Biochemist: The target is bis(5'-nucleosyl)-tetraphosphatase (symmetrical) from Acidaminococcaceae.

Target sequence: MTIDEMKKMLEAALKYKRYTHSLAVYDTARELAKYHDADLEKVSVAALLHDCGREIPIKSNLDKAKEVGITIDFIEANQPILLHAKLGAYLAKHKYGVTDEEVLTAIAQHSTGAPQMSKTAMIVYLADLLEPSRGFFGIDEMRVLAKKDLEKTMVKAYALTIKYLLDQNLLIHPDCIYGLNELQVKFKNAAKSLR

Starting minibinder: MEESEEDKSTRERLEELLSEVMEMESDLRQYAMFDPDGEGGIEIIEQAKKILKEKFGIDVEDSDDNKAQVRKLIDILQELKEKLKEELQ

In silico complex, binder last:
Amino acid sequence: MTIDEMKKMLEAALKYKRYTHSLAVYDTARELAKYHDADLEKVSVAALLHDCGREIPIKSNLDKAKEVGITIDFIEANQPILLHAKLGAYLAKHKYGVTDEEVLTAIAQHSTGAPQMSKTAMIVYLADLLEPSRGFFGIDEMRVLAKKDLEKTMVKAYALTIKYLLDQNLLIHPDCIYGLNELQVKFKNAAKSLR
Amino acid sequence: MEESEEDKSTRERLEELLSEVMEMESDLRQYAMFDPDGEGGIEIIEQAKKILKEKFGIDVEDSDDNKAQVRKLIDILQELKEKLKEELQ
Repeated sequence: MTIDEMKKMLEAALKYKRYTHSLAVYDTARELAKYHDADLEKVSVAALLHDCGREIPIKSNLDKAKEVGITIDFIEANQPILLHAKLGAYLAKHKYGVTDEEVLTAIAQHSTGAPQMSKTAMIVYLADLLEPSRGFFGIDEMRVLAKKDLEKTMVKAYALTIKYLLDQNLLIHPDCIYGLNELQVKFKNAAKSLR
Repeated sequence: MEESEEDKSTRERLEELLSEVMEMESDLRQYAMFDPDGEGGIEIIEQAKKILKEKFGIDVEDSDDNKAQVRKLIDILQELKEKLKEELQ
């Protein structure tokens, strides 16, 4: 299936604002991919389809996940919106014909992050946070850093998200913590090696 | 299915309202809570106010602090969500 065919299907399936957001993420992710010599085709597909699971109403996420055999963890059971990422990977495979496991994994991880994220997955996660309609304090500095160092930007993105969730007394999925800590350990070990 | 036509239509309306409330809460959390003062945040705040007025007859007072506005909107939407879930049981 071509990118143009995927765009047409996605436009028919999503509300207008979510479709235009998907296009903004697609454009932003493609730009980041060029800065990092990432696989442009994988990044393009993963970014375009990252929110395709939003076709399924949030009220139906738990039932749909059970129907198709997606494992639901404790946090997802109590915050079903998080399942849109796993349902998105399911739809990307079964509706959009995506067979590349790196693309499917990037879609599945885009809400929470994860340890051992691929370059594709990090680019999609960051493009979702940094696309042009966003305007949080410090975003311009983060956009500059994202073009230079994906992993350092991921640490800042995790920190921003975790602080926000704590301030709002919202559930924190452990994958964002595992992702953050993996990168923090990596950076600590790299600093040690330079001594 | 032994529900009357009126009960069936009422249930379908309640399910659509519940879905809309859940989707709007999600959009506020996704697009406004990080950046309530950016263009995306302001747009979602205005959309939520419009939906609450049109669908539920709720007038939400404007606030100079968009962060407080987002929190107020989310609290209202969460209350509506729980009430709608109870009526659908």

Structural biologist: Every structure and binding outcome here is computed rather than measured.

Biochemist: What do the binder mutations M33→I, E43→A and K67→E do?

Structural biologist: They make a much poorer predicted binder, with no reliable placement on the target. M33 lay against target Y164 and Q168, E43 paired with target K17, and K67 grazed Q168. Losing the charge pair or reshaping the packing could be responsible.

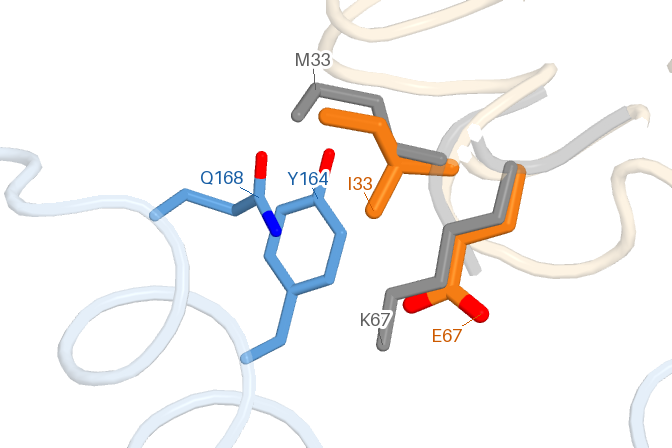
M33→I and K67→E overlaid on the earlier pose near target Y164 and Q168, with old side chains gray, new ones orange and target residues blue. Here and below, any dashes link polar atoms that lie close in one sampled model; a bond that most other predictions lack is treated as absent in the text.

Biochemist: And E15→Q, F34→E and E43→Y?

Structural biologist: This too is a far poorer predicted binder, without a dependable pose. F34 rested on target L129, L160 and Y164, a greasy patch that probably disfavors glutamate. The salt bridge from E43 also goes, while E15 only brushed target K59.

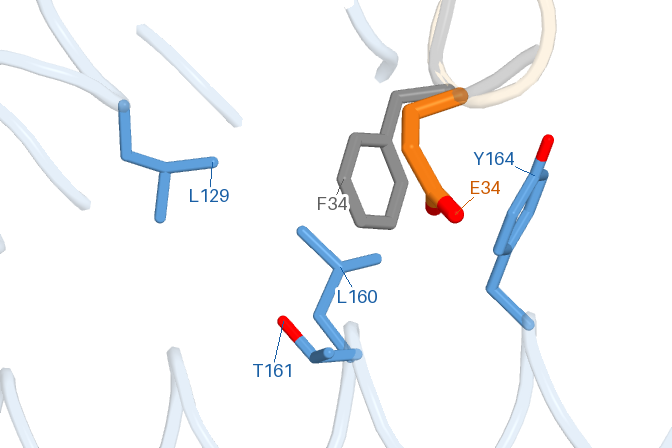
F34→E overlaid on the earlier pose, with target L129, L160 and Y164.

Biochemist: What about E23→R with Y31→F?

Structural biologist: The pair gives a much poorer predicted binder that the modeling cannot confidently place. E23 formed salt bridges with target R18 and R54, which may repel an arginine. Y31, which lay against target H21 and R134, also loses its hydroxyl.

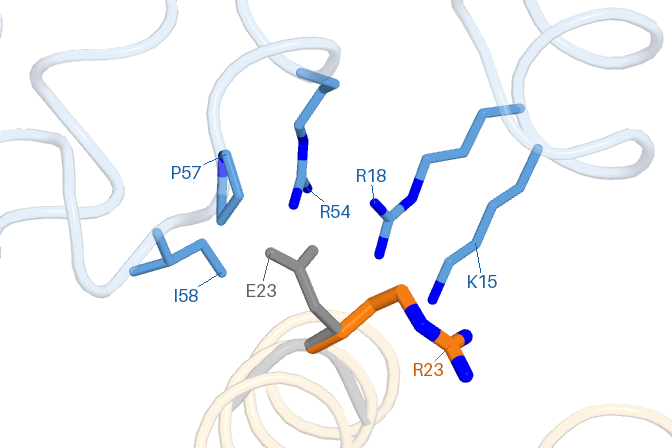
E23→R overlaid on the earlier pose, with target R18, R54 and I58.

Biochemist: How do Q30→E and G38→S fare?

Structural biologist: That candidate is a better predicted binder and becomes the best design so far. Q30 hydrogen-bonded to target R54 and, through its backbone, R134. E30 forms salt bridges with target R18, R54 and R134, apparently outweighing nearby acidic D128 and some contacts lost at binder positions 33 to 35. Position 38 has no steady contact either way, so the glutamate is the likelier cause.

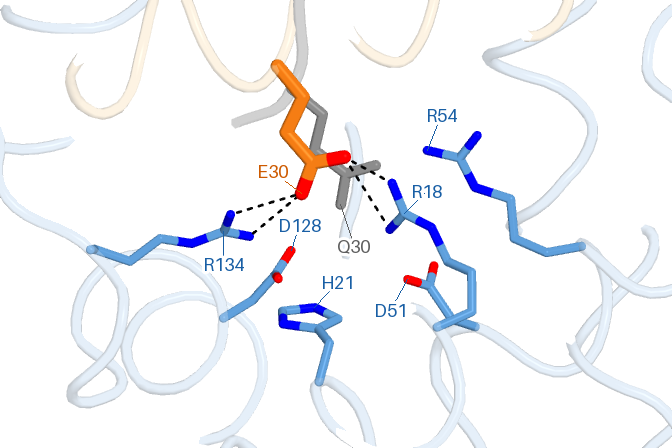
Q30→E with target R18, R54, D128 and R134.

Biochemist: Building on that, E15→I, E30→N and M33→L?

Structural biologist: The result is a far poorer predicted binder, with no trustworthy pose. Neutral asparagine cannot keep E30's salt bridges, and isoleucine cannot keep the one E15 now makes with target K59. Leucine may also alter M33's fit against target T161 and Y164.

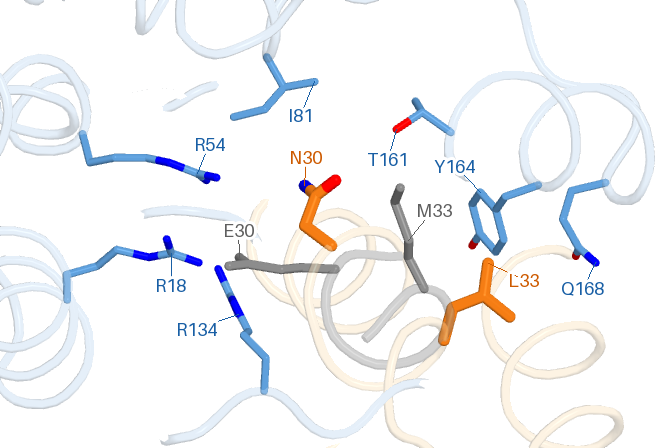
E30→N and M33→L overlaid on the earlier pose, with target R18, R54, R134 and Y164.

Biochemist: What happens with A32→Y and F34→V?

Structural biologist: They yield a poorer predicted binder. Y32 adds target Q168 to alanine's contact with Y164. V34 keeps backbone bonding to the target loop and touches R134, but loses the ring's packing against L129 and F136, perhaps the greater cost.

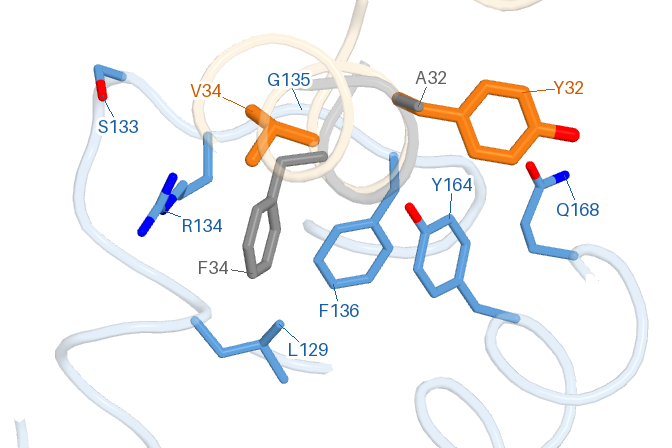
A32→Y and F34→V with target L129, R134, F136, Y164 and Q168.

Biochemist: And E23→D, M33→P and K85→E?

Structural biologist: Compared with the best design so far, it is a poorer predicted binder. D23 pairs with target K15 but gives up E23's packing and hydrogen bond at I58. P33 retains target Y164, loses T161 and may strain the binder's helix. Position 85 has no lasting contact.

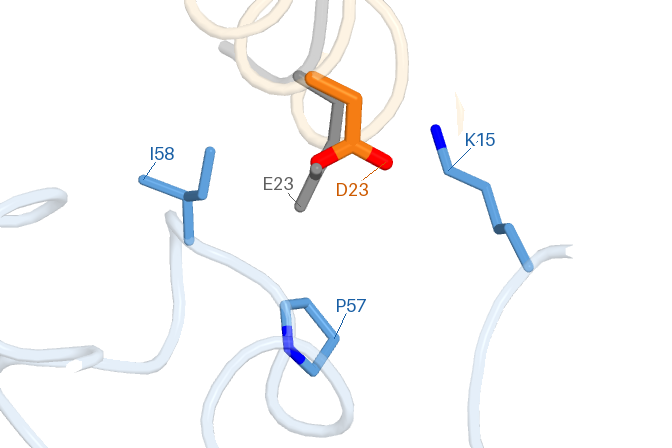
E23→D with target K15, P57 and I58.

Biochemist: How about E23→R, S26→R and M33→E?

Structural biologist: A much poorer predicted binder emerges, its placement uncertain. E23 held target I58 and S26 hydrogen-bonded to target R54, so both arginines would approach an already positive region. E33 would put charge against target T161 and Y164. Any of these could hurt.

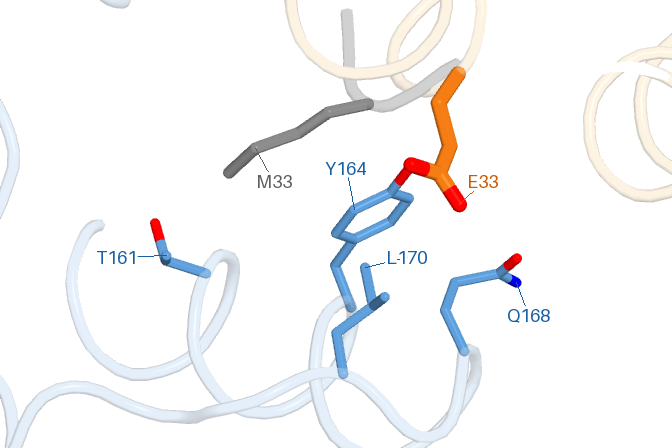
M33→E overlaid on the earlier pose, with target T161 and Y164.

Biochemist: What comes of E23→F and S26→D?

Structural biologist: Together they make a poorer predicted binder. D26 trades serine's hydrogen bond for salt bridges with target R18 and R54, and F23 lies against target K15, P57 and I58. The hydrogen bond to I58's backbone disappears, as does binder S19's contact with target K59, but the contacts don't clearly explain the decline.

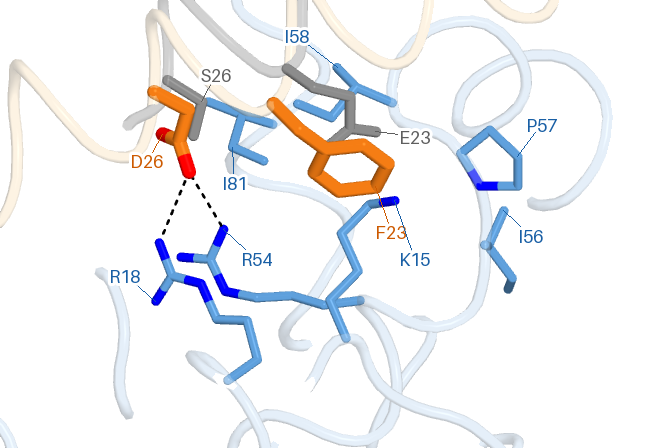
E23→F and S26→D with target K15, R18, R54, P57 and I58.

Biochemist: And M33→R with F34→S?

Structural biologist: This candidate is a poorer predicted binder. R33 keeps target Y164 but not T161. S34 hydrogen-bonds to the backbone of target G135, without phenylalanine's packing on L129, R134 and F136. Polar side chains seem ill suited to this largely hydrophobic surface.

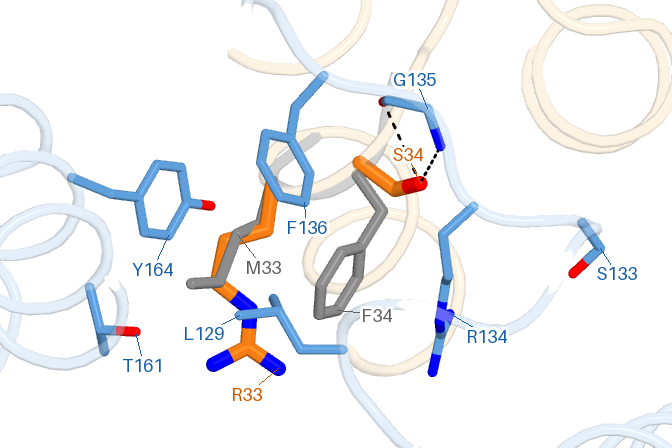
M33→R and F34→S with target L129, G135, F136 and Y164.

Biochemist: What do M33→F and R71→L give?

Structural biologist: A better predicted binder, and both mutations carry forward. Where methionine touched target T161 and Y164, F33 nestles against L129, L160 and Y164. Position 71 only skims target Q168 before and after, so the ring's hydrophobic fit is the more plausible source of the gain.

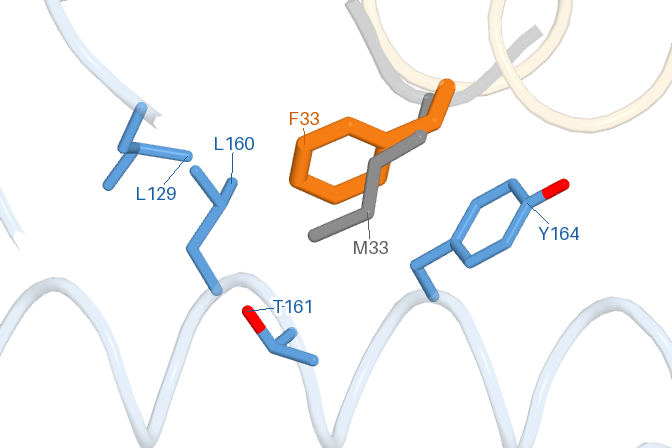
M33→F with target L129, L160, T161 and Y164.

Biochemist: From there, E15→D and Y31→D?

Structural biologist: That is a poorer predicted binder. D15 turns a faint contact with target K59 into a salt bridge, and D31 leaves target K17 to pair with R18 and R134. However, binder E30 swaps target R134 for R54, and F33 loses target L129 and L160. The new charge pairs may come at the expense of packing.

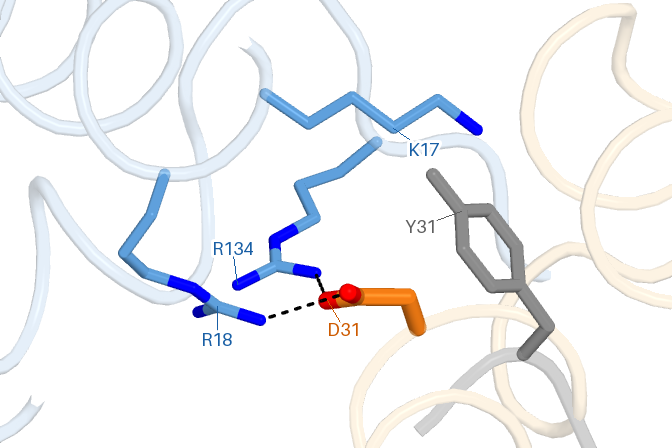
Y31→D with target K17, R18 and R134.

Biochemist: What about E23→Q, S26→G and E30→Q?

Structural biologist: They produce a far poorer predicted binder, lacking any convincing pose. Q30 cannot form E30's salt bridges with target R18 and R134, and Q23 changes the side chain holding target I58. S26 made only glancing contacts, but glycine may loosen the helix.

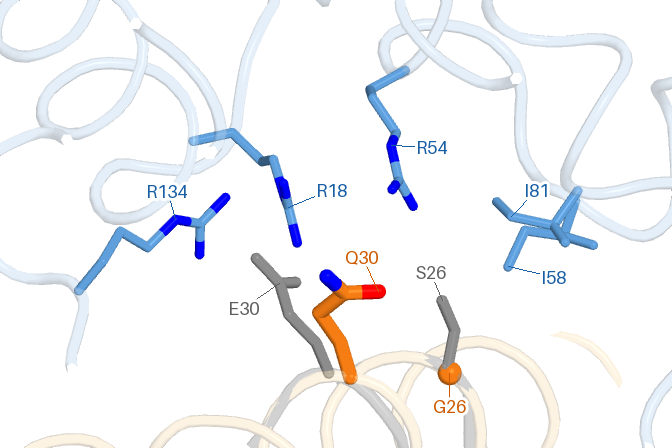
S26→G and E30→Q overlaid on the earlier pose, with target R18, R54 and R134.

Biochemist: And S19→G, Y31→V and I76→V?

Structural biologist: This is a better predicted binder, so it is now the best design so far. G19 retains little of serine's contact with target K59, V31 gives up tyrosine's contact with target K17, and position 76 stays off the interface. Binder E30 regains target R54, which may help, though no single mutation can be credited.

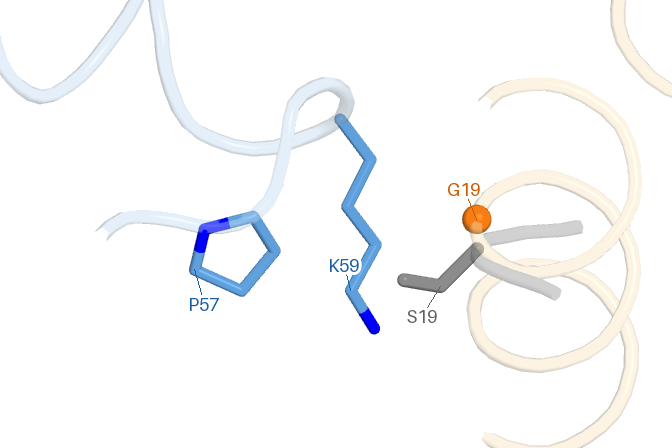
S19→G with target P57 and K59.

Biochemist: How do E15→K, E30→M and L71→I turn out?

Structural biologist: The candidate is a much poorer predicted binder and cannot be placed reliably. Methionine has no charge to offer target R18, R54 and R134, probably the main loss. E15 and L71 hardly reached target K59 and Q168, respectively, though K15 could repel that lysine.

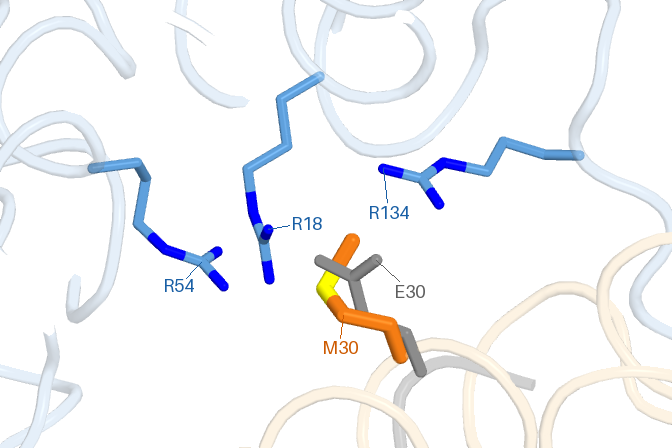
E30→M overlaid on the earlier pose, with target R18, R54 and R134.

Biochemist: What about E16→Q with E30→D?

Structural biologist: It is a poorer predicted binder. D30 keeps the salt bridge with target R18 but loses R54 and R134, suggesting that reach matters as well as charge. Q16 loses only a marginal contact with target K59.

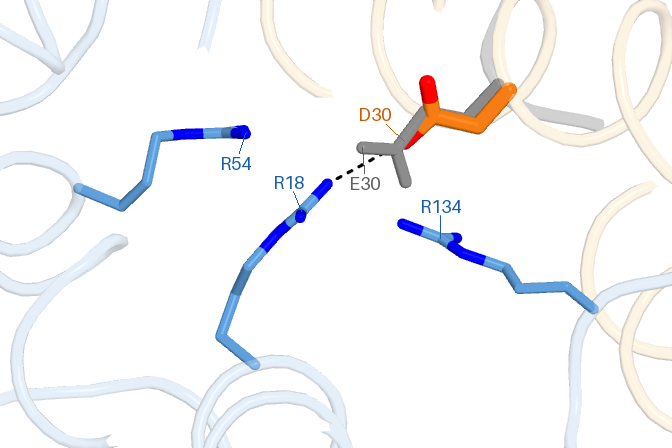
E30→D with target R18, R54 and R134.

Biochemist: And R29→H with G40→A?

Structural biologist: As a predicted binder it is about the same, so neither mutation is kept. H29 hydrogen-bonds to target Y164 and rests on L170, both of which arginine merely brushed, without evident benefit. Position 40 grazes target K17 either way.

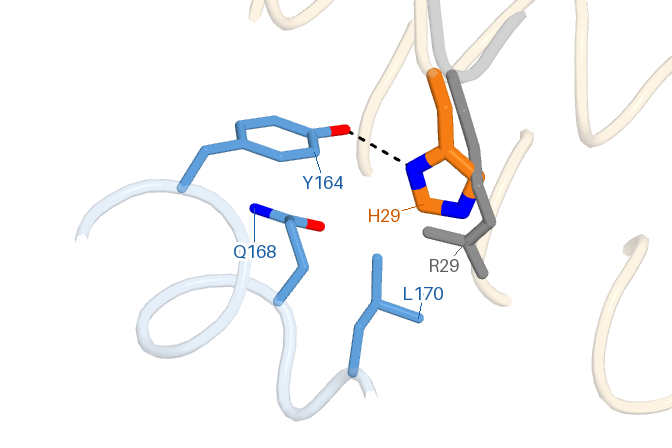
R29→H with target Y164, Q168 and L170.

Biochemist: Which design comes out best overall?

Structural biologist: The one carrying S19→G, Q30→E, Y31→V, M33→F, G38→S, R71→L and I76→V. It is a far better predicted binder than the start, with a confidently modeled interface.

Final sequence: MEESEEDKSTRERLEELLGEVMEMESDLREVAFFDPDSEGGIEIIEQAKKILKEKFGIDVEDSDDNKAQVLKLIDVLQELKEKLKEELQ

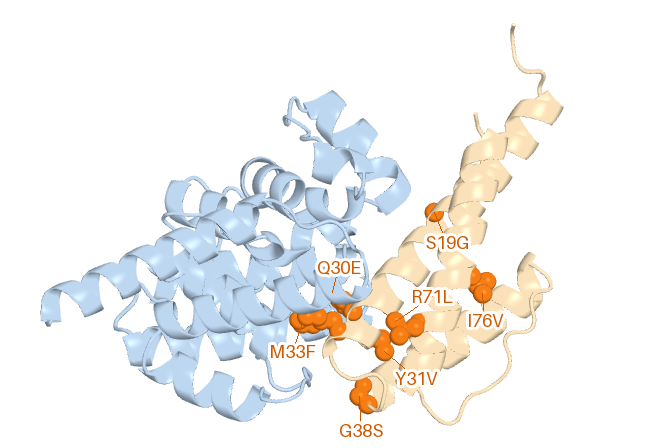
The final complex, with the target pale blue, the binder pale orange and side chains that differ from the start as orange spheres.

Biochemist: So what does this target want from a binder?

Structural biologist: The predictions favor glutamate at binder position 30, long enough to reach target R18, R54 and R134. They favor phenylalanine at 33, against target L129, L160 and Y164, and at 34, against L129, R134 and F136. Around this core, binder M22 covers target I58 and K59, E23 hydrogen-bonds to the backbone of target I58, and D35 makes a backbone hydrogen bond with target G135.

They disfavor neutralizing or shortening E30, arginine at 23, charge at 33, and small or polar residues at 34, although each of those changes came with other mutations. Extra salt bridges do not guarantee a predicted gain, especially when the hydrophobic packing slips.